# An antibody against a nucleotidyltransferase domain

Our target is a nucleotidyltransferase domain-containing protein from the Bacteroidota/Chlorobiota group.

Here is its sequence: MDKRTFKIIANYIEYIRGKNIPIKKAYLFGSYARNSYSTNSDIDLALILGELTPENKFDTQVQLLLLASDIDTRIEPHPFGLKDFNHSNPFASEIIKTGIEVL

The site centres on an N-terminal helix, where hydrophobic Phe6, Ile9, Ala10 and Ile13 lie among charged Lys3, Lys7, Glu14 and Arg17. Beside it are a strand carrying Glu101, Val102 and Leu103, and the loop residues Met1, Asp2 and Asn35.

We start from this antibody Fv: VH: QVQLVQSGAEVKKPGASVKVSCKASGYTFTDHVMQWVRQAPGQGLEWMGEIWTDTGETEYTENFKDRVTMTRDTSTSTVYMELSSLRSEDTAVYYCARTDMKNVLVYGMDVWGQGTLVTVSS VL: DIQMTQSPSSLSASVGDRVTITCGASENISYRLNWYQQKPGKAPKLLIYGASNLADGVPSRFSGSGSGTDFTLTISSLQPEDFATYYCQNFNLDGRTFGQGTKVEIK

In silico complex, binder last:
Amino acid sequence: MDKRTFKIIANYIEYIRGKNIPIKKAYLFGSYARNSYSTNSDIDLALILGELTPENKFDTQVQLLLLASDIDTRIEPHPFGLKDFNHSNPFASEIIKTGIEVL
Amino acid sequence: QVQLVQSGAEVKKPGASVKVSCKASGYTFTDHVMQWVRQAPGQGLEWMGEIWTDTGETEYTENFKDRVTMTRDTSTSTVYMELSSLRSEDTAVYYCARTDMKNVLVYGMDVWGQGTLVTVSS
Amino acid sequence: DIQMTQSPSSLSASVGDRVTITCGASENISYRLNWYQQKPGKAPKLLIYGASNLADGVPSRFSGSGSGTDFTLTISSLQPEDFATYYCQNFNLDGRTFGQGTKVEIK
Repeated sequence: MDKRTFKIIANYIEYIRGKNIPIKKAYLFGSYARNSYSTNSDIDLALILGELTPENKFDTQVQLLLLASDIDTRIEPHPFGLKDFNHSNPFASEIIKTGIEVL
Repeated sequence: QVQLVQSGAEVKKPGASVKVSCKASGYTFTDHVMQWVRQAPGQGLEWMGEIWTDTGETEYTENFKDRVTMTRDTSTSTVYMELSSLRSEDTAVYYCARTDMKNVLVYGMDVWGQGTLVTVSS
Repeated sequence: DIQMTQSPSSLSASVGDRVTITCGASENISYRLNWYQQKPGKAPKLLIYGASNLADGVPSRFSGSGSGTDFTLTISSLQPEDFATYYCQNFNLDGRTFGQGTKVEIK
């Protein structure tokens, strides 16, 4: 991960935490984690939240994306509940195996 | 055991250069940033700059940017700091120290090398 | 550049005393402050990171507090091994400025 990407992620996580979003862990994944990104690539972030329910998931995802646009429009947030971020979820399992822990 | 081992003490003339090495062991070298900090005799700590060991990207303080070069060799898990155009006021102990990148909000220089004394005298 | 100013520059204390060291930043640094301990002839050791988080292996008698521009390191009951010099450090991504140090000596 390069310094510019680290700064963007740091600013975003600090910003969403300042909005009282209960983030517990975060991973960078995708092309930015592999250093294979282009100008059109998303900064893919898995955000593991203390609470994420089916009832609030859509509103939470919209909020995270709107807040990302205040920092850097390349940020693509992917929210997970704490109990859903494990090896029994194929998407989460790939992120755990290949992603970069940033929180 | 996480460890940073630096090269030995050096004595230099004004105008010369010095290259200090810092060998890392016991952790994944490319998962951390390496810092360089110096301390003149009886003085406080002065941050010189850093190298991102994954990408090789560097940042130097204004005071050193024209005279310092930091490099790394990922095959040997070693960082190098080269300071040129040495002056008597560059006499100091030079430390390498790592910072963890696993928390973008809070982090510190958690492991330090033993220090390298560089003496610059005419 | 953010200047970091420690107070006092030195102090004398007895074993068992409560010791307080302050660090002021020239501008708001939020919680982006570390504390280090250094004994003569040794490398510095991280004590506190992010203003208040105790580093691994650091005794609970050490604590940090503050945010913005004013920070405090407290040693609740000074031990013989705590006689050392203490440094605060700003740790934002654009620079990492140390305070001038506070020497804690035996009375």

Numbering runs sequentially along each chain. CDR-H2 meets the target's N-terminus, CDR-H3 lies across helix and strand, and the light chain reaches the target's Lys7 and Glu14. Nobody has measured binding here; every structure and effect comes from a prediction model.

## The heavy-chain loops

We begin with heavy-chain D54F, which is predicted to improve binding. The aspartate hydrogen-bonds to the backbone of the target's Met1, whereas phenylalanine rests against target Met1 and Asn35. The benefit could come from that packing, or from removing an acid near the target's Asp2. This design becomes the current lead.

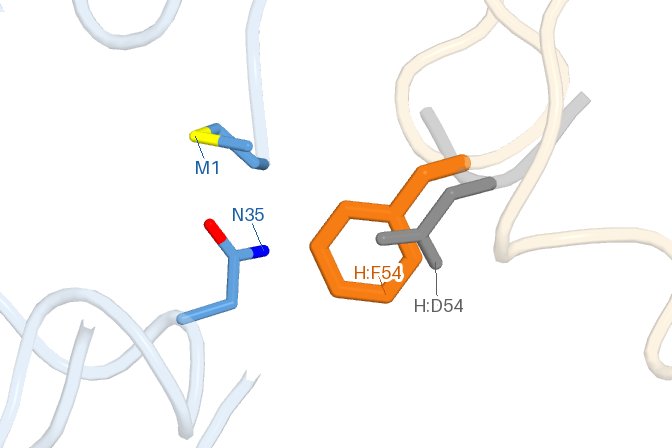
Heavy-chain D54F beside target Met1 and Asn35, with the old side chain gray, the new one orange and target residues blue. Each close-up shows one of several predicted models, with close polar atoms joined by dashes; the text goes by what most predictions agree on, which may be fewer bonds.

With heavy-chain N103F, predicted binding is weaker. Asparagine only grazes the target's Val102 and Leu103. The ring settles against target Leu103, and heavy-chain Lys102 gains contact with target Glu101, but heavy-chain Met101 comes off target Phe6. Perhaps the loop shifts toward the strand at the helix's expense. We keep asparagine.

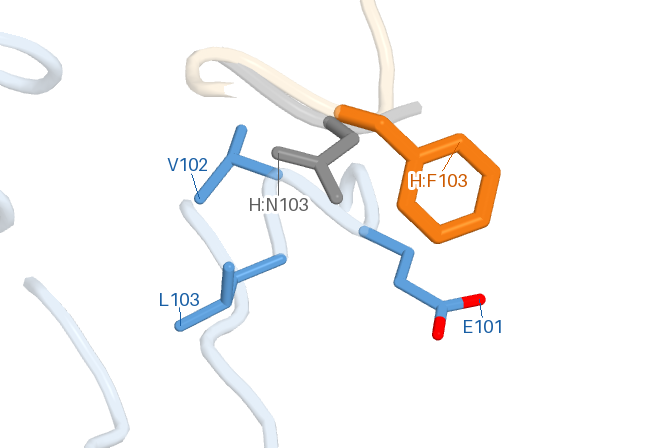
Heavy-chain N103F with target Glu101, Val102 and Leu103.

Next is heavy-chain G108F, which is expected to give a stronger binder. Neither residue makes lasting contact with the target, so the contacts offer no explanation. Replacing a flexible glycine may steady CDR-H3. The change joins the current lead.

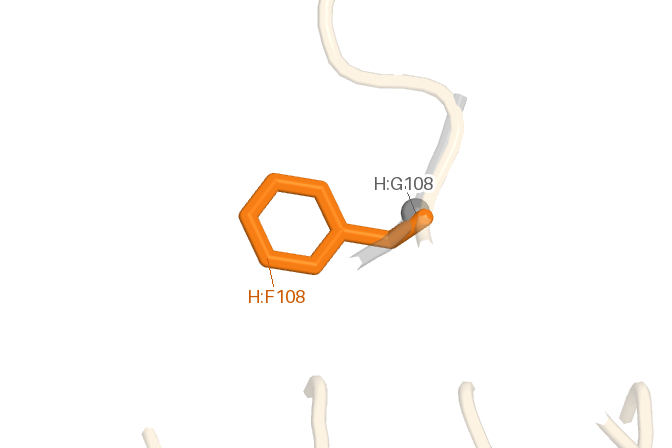
Heavy-chain G108F, with no target residue near enough to draw.

## Around the target's N-terminus

Heavy-chain E57N and light-chain D94T together are predicted to be deleterious. Glu57 lies against the target's Lys3, and Asp94 forms a salt bridge with the target's Lys7; neither replacement holds its partner. Acids presumably suit this positive end of the helix, though we cannot divide the cost between them. Both changes are dropped.

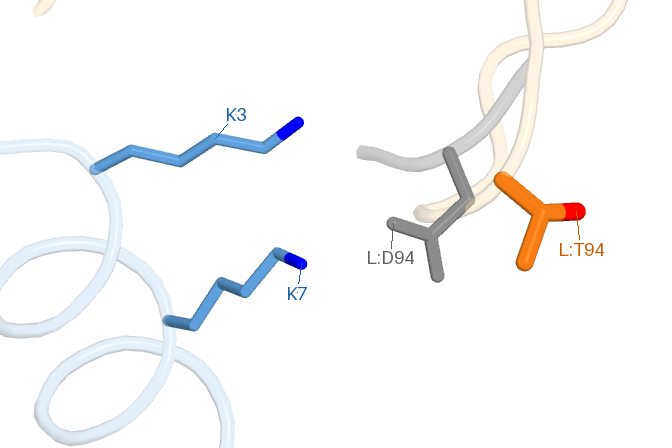
Light-chain D94T with target Lys3 and Lys7.

Heavy-chain E57M, on its own, is predicted to impair binding severely. Methionine is long and flexible but uncharged, and like asparagine it loses touch with the target's Lys3. That suggests glutamate's charge matters even without a formal salt bridge, so Glu57 stays.

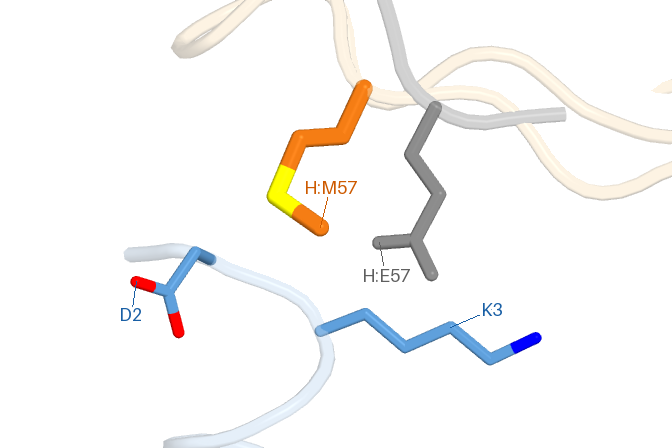
Heavy-chain E57M with target Asp2 and Lys3.

For heavy-chain W52Q, predicted binding is far weaker. Tryptophan spreads its broad ring over the target's Asp2, Lys3 and Phe6. With glutamine, the model cannot place the antibody reliably, so there are no new contacts to interpret. The ring seems to be an anchor, and we retain it.

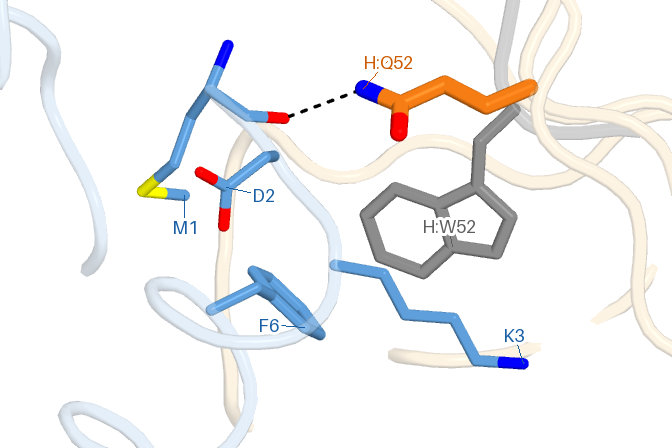
Heavy-chain W52Q with target Met1, Asp2, Lys3 and Phe6.

Heavy-chain F54G is predicted to be roughly neutral. The packing against the target's Met1 and Asn35 disappears at little apparent cost. Think back to the first step: if glycine does about as well as phenylalanine, the gain probably came from removing aspartate. The current lead keeps Phe54.

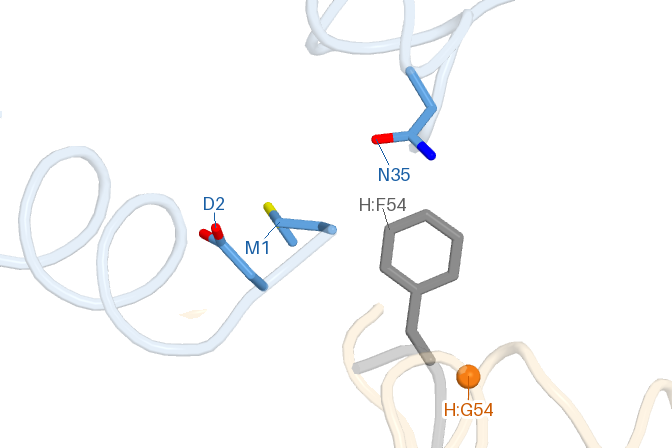
Heavy-chain F54G with target Met1, Asp2 and Asn35.

## The hydrophobic face of the helix

Now we combine heavy-chain V104I and Y107W with light-chain Y31L and R32K, and the result is expected to be a much weaker binder. Ile104 keeps valine's contacts, Trp107 still meets the target's Phe6, and Lys32 preserves the salt bridge to the target's Glu14. However, Leu31 cannot supply tyrosine's hydrogen bond to that glutamate, and heavy-chain Phe54 slips off target Met1. The lost bond or the extra bulk could be responsible; no change is isolated, and none is kept.

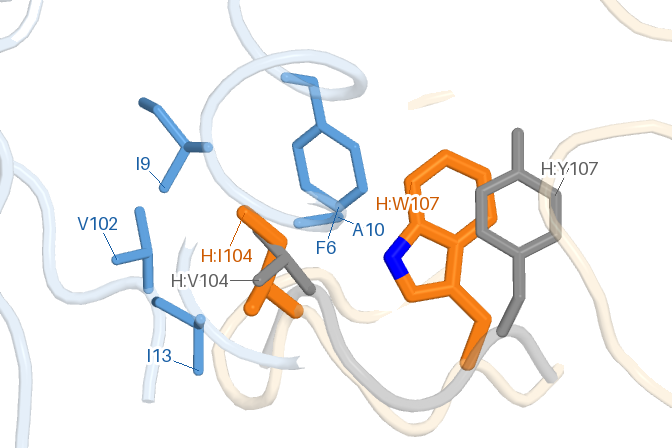
Heavy-chain V104I and Y107W with target Phe6, Ile9, Ala10, Ile13 and Val102.

The heavy-chain pair M101L and K102R is predicted to be beneficial. Leucine sits against the target's Phe6 as methionine does, and arginine keeps lysine's backbone hydrogen bond to the target's Leu103. The unchanged contacts leave the gain unexplained, although the less flexible leucine might fit the aromatic ring better. Both enter the current lead.

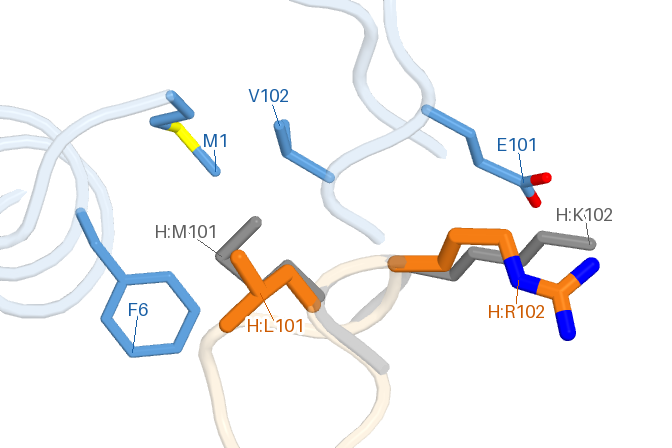
Heavy-chain M101L and K102R with target Met1, Phe6, Glu101 and Val102.

Heavy-chain Y107L with light-chain Y31W is predicted to impair binding. Leu107 still reaches the target's Phe6, but Trp31 only brushes the target's Glu14, where tyrosine makes a hydrogen bond. Elsewhere, light-chain Leu93 picks up target Ala10, and light-chain Arg96 no longer sits near the like charge of target Lys3. The missing hydroxyl at position 31 is a plausible cause, though position 107 may contribute. Both tyrosines stay.

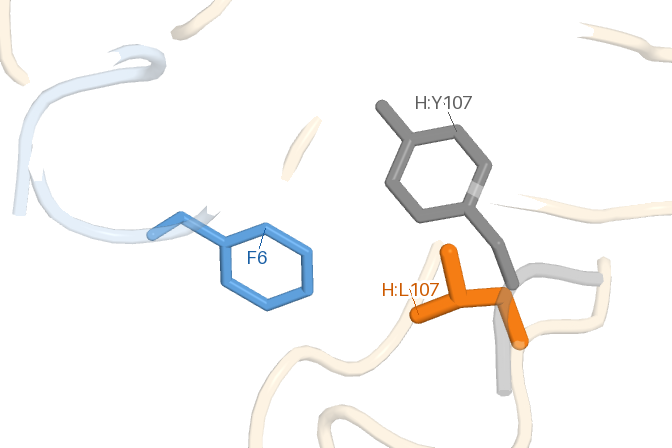
Heavy-chain Y107L with target Phe6.

Heavy-chain V104F is expected to make a far weaker binder. Valine nestles among the target's Phe6, Ile9, Ala10 and Val102, and its backbone hydrogen-bonds to that of Val102. Phenylalanine touches the same residues but loses this bond, and the one from heavy-chain Arg102 to target Leu103 goes too. New contacts from heavy-chain Phe54 to target Tyr37, and from heavy-chain Glu57 to the backbone of target Lys3, do not compensate. The larger ring probably levers the loop off the strand, so we keep valine.

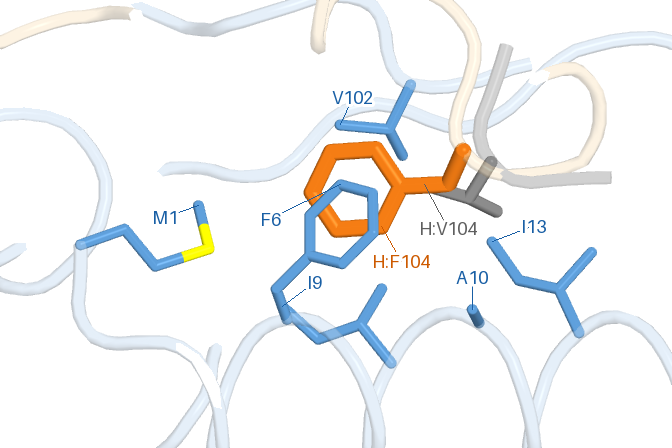
Heavy-chain V104F with target Met1, Phe6, Ile9, Ala10, Ile13 and Val102.

## Around the target's Glu14

With light-chain R32G, we get weaker predicted binding. Arginine forms a salt bridge with the target's Glu14, and glycine has no side chain to offer. This acid appears to favor a positive partner at position 32, and arginine remains.

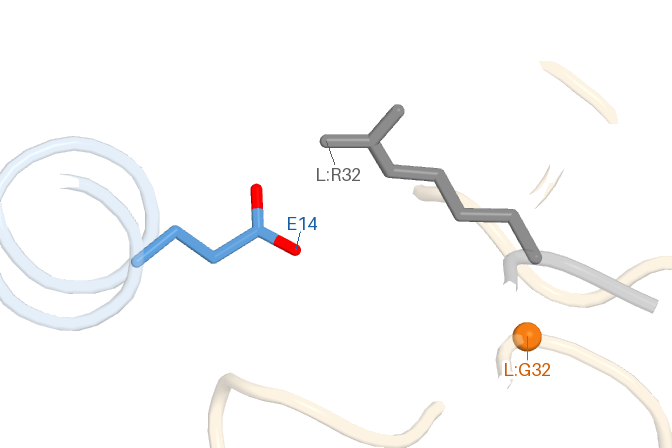
Light-chain R32G with target Glu14.

Light-chain S30K is predicted to leave binding about the same. Serine has no regular partner on the target, while lysine adds a salt bridge to the target's Glu14. Light-chain Tyr31 and Arg32 already engage that acid, so another partner may add little. The current lead is unchanged.

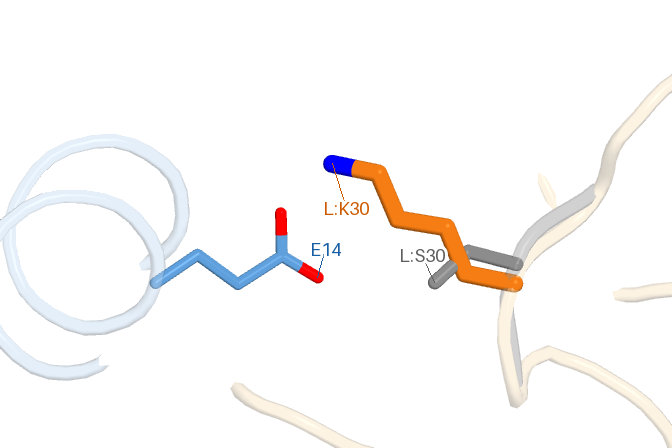
Light-chain S30K with target Glu14.

## The strand edge and neighboring loops

Heavy-chain N103S is predicted to be strongly deleterious. Both side chains make only glancing contact with the target's Phe6, Val102 and Leu103, so the contacts do not account for it. Since both a larger and a smaller replacement fare worse, asparagine may help shape the loop between its backbone bonds to the strand. It stays.

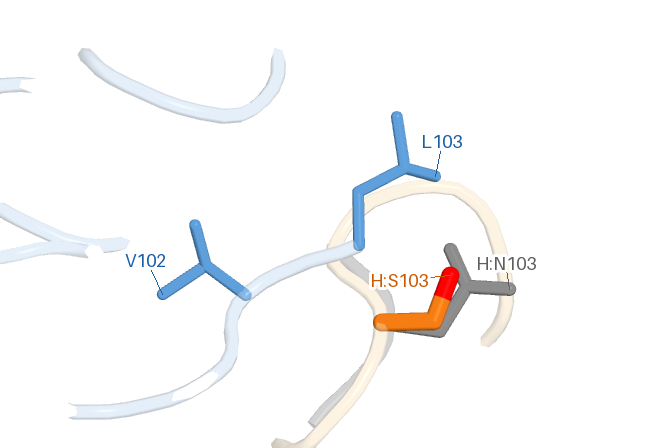
Heavy-chain N103S with target Val102 and Leu103.

When heavy-chain F54N, L101I, L105I and Y107S come together, predicted binding is much weaker. Asn54 trades packing for a hydrogen bond to the backbone of target Met1. Ile101 scarcely reaches target Phe6, Ser107 leaves it altogether, and Ile105 holds target Ile13, Glu14 and Leu103 but loses Arg17. Heavy-chain Glu57 gains a bond to the backbone of target Lys3, yet approaches the like charge of target Asp2. Light-chain Leu93 gains target Ala10, and light-chain Arg96 separates from target Lys3. Thinner coverage of the helix is a reasonable suspect, but we cannot single out one change, and we keep none.

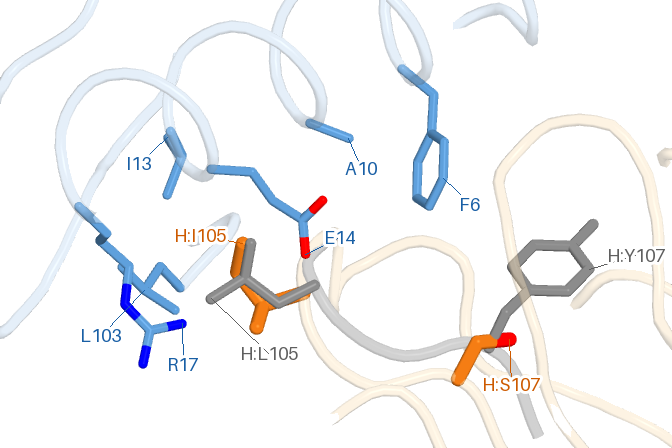
Heavy-chain L105I and Y107S with target Phe6, Ala10, Ile13, Glu14, Arg17 and Leu103.

Pairing heavy-chain R102K with light-chain S30K is predicted to be about neutral. Lys102 keeps the backbone bond to the target's Leu103, and Lys30 again pairs with the target's Glu14. Since S30K alone changes little, lysine and arginine look interchangeable at position 102, which points to M101L as the likelier source of the earlier gain. The current lead stands.

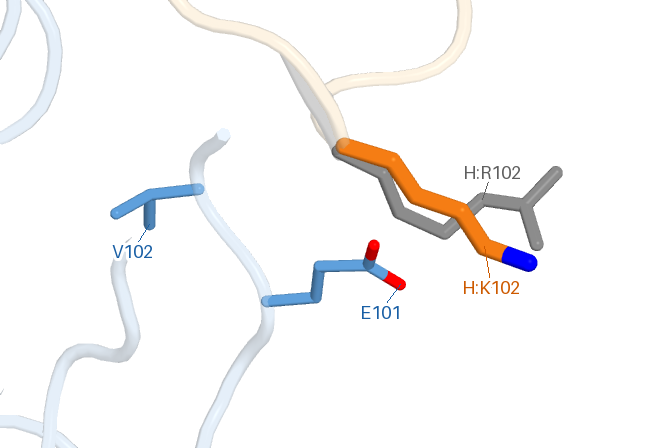
Heavy-chain R102K with target Glu101 and Val102.

Heavy-chain R102K combined with light-chain S30K, G95T and R96L is expected to yield a stronger binder. The two lysines behave as before, so the improvement probably comes from the CDR-L3 pair. Position 95 stays clear of the target either way, while Leu96 removes a positive charge close to the target's Lys3. Relieving that repulsion is a plausible explanation, though threonine could also steady the loop. All four changes are carried forward.

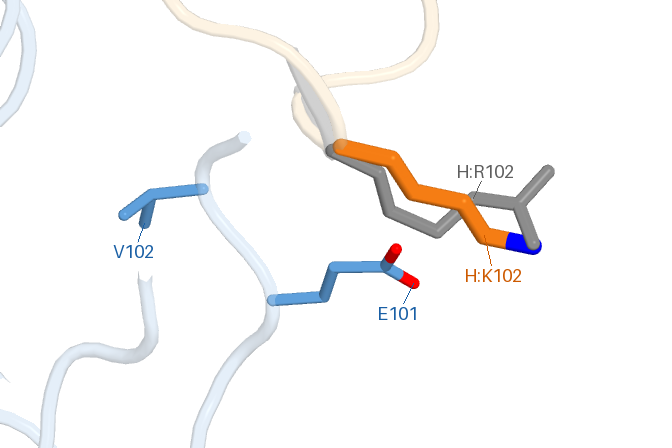
Heavy-chain R102K with target Glu101 and Val102.

## What the target asks of a binder

That design is the best overall, with a confidently modelled interface and far stronger predicted binding than the start. It carries heavy-chain D54F, M101L and G108F, and light-chain S30K, G95T and R96L.

Here is its sequence: VH: QVQLVQSGAEVKKPGASVKVSCKASGYTFTDHVMQWVRQAPGQGLEWMGEIWTFTGETEYTENFKDRVTMTRDTSTSTVYMELSSLRSEDTAVYYCARTDLKNVLVYFMDVWGQGTLVTVSS VL: DIQMTQSPSSLSASVGDRVTITCGASENIKYRLNWYQQKPGKAPKLLIYGASNLADGVPSRFSGSGSGTDFTLTISSLQPEDFATYYCQNFNLDTLTFGQGTKVEIK

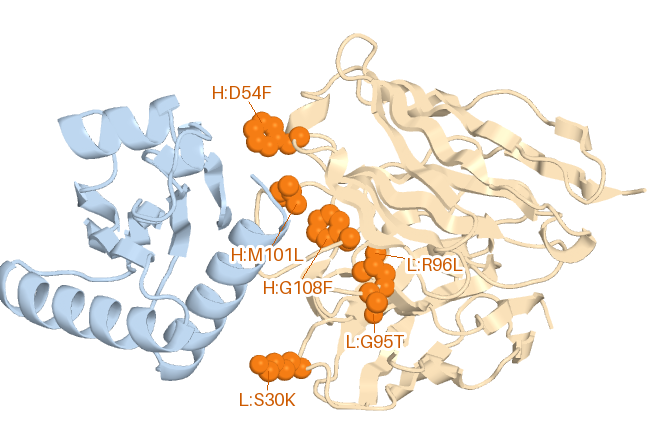
The whole final complex, with the target pale blue, the binder pale orange and side chains that differ from the start as orange spheres.

The predictions favor a close hydrophobic fit over the target's Phe6 and its helix neighbors, supplied by heavy-chain Trp52, Leu101, Val104, Leu105 and Tyr107. Position 52 wants its broad ring, while position 104 wants a compact side chain that lets the backbone at 102 and 104 pair with the target's strand. Heavy-chain Asn103 and Phe108 are favored too, perhaps for the loop's shape.

Around that core, they favor complementary charge. The target's Lys3 pairs with heavy-chain Glu50 and Glu59, with Glu57 worth keeping although it makes no steady contact in the final model. The target's Lys7 takes light-chain Asp94, and its Glu14 takes light-chain Arg32 and the hydroxyl of Tyr31.

What they suggest avoiding is aspartate at heavy-chain 54, a bulky ring at heavy-chain 103 or 104, and probably a positive charge at light-chain 96. An added contact is not enough by itself: it has to leave the helix covered and the strand paired.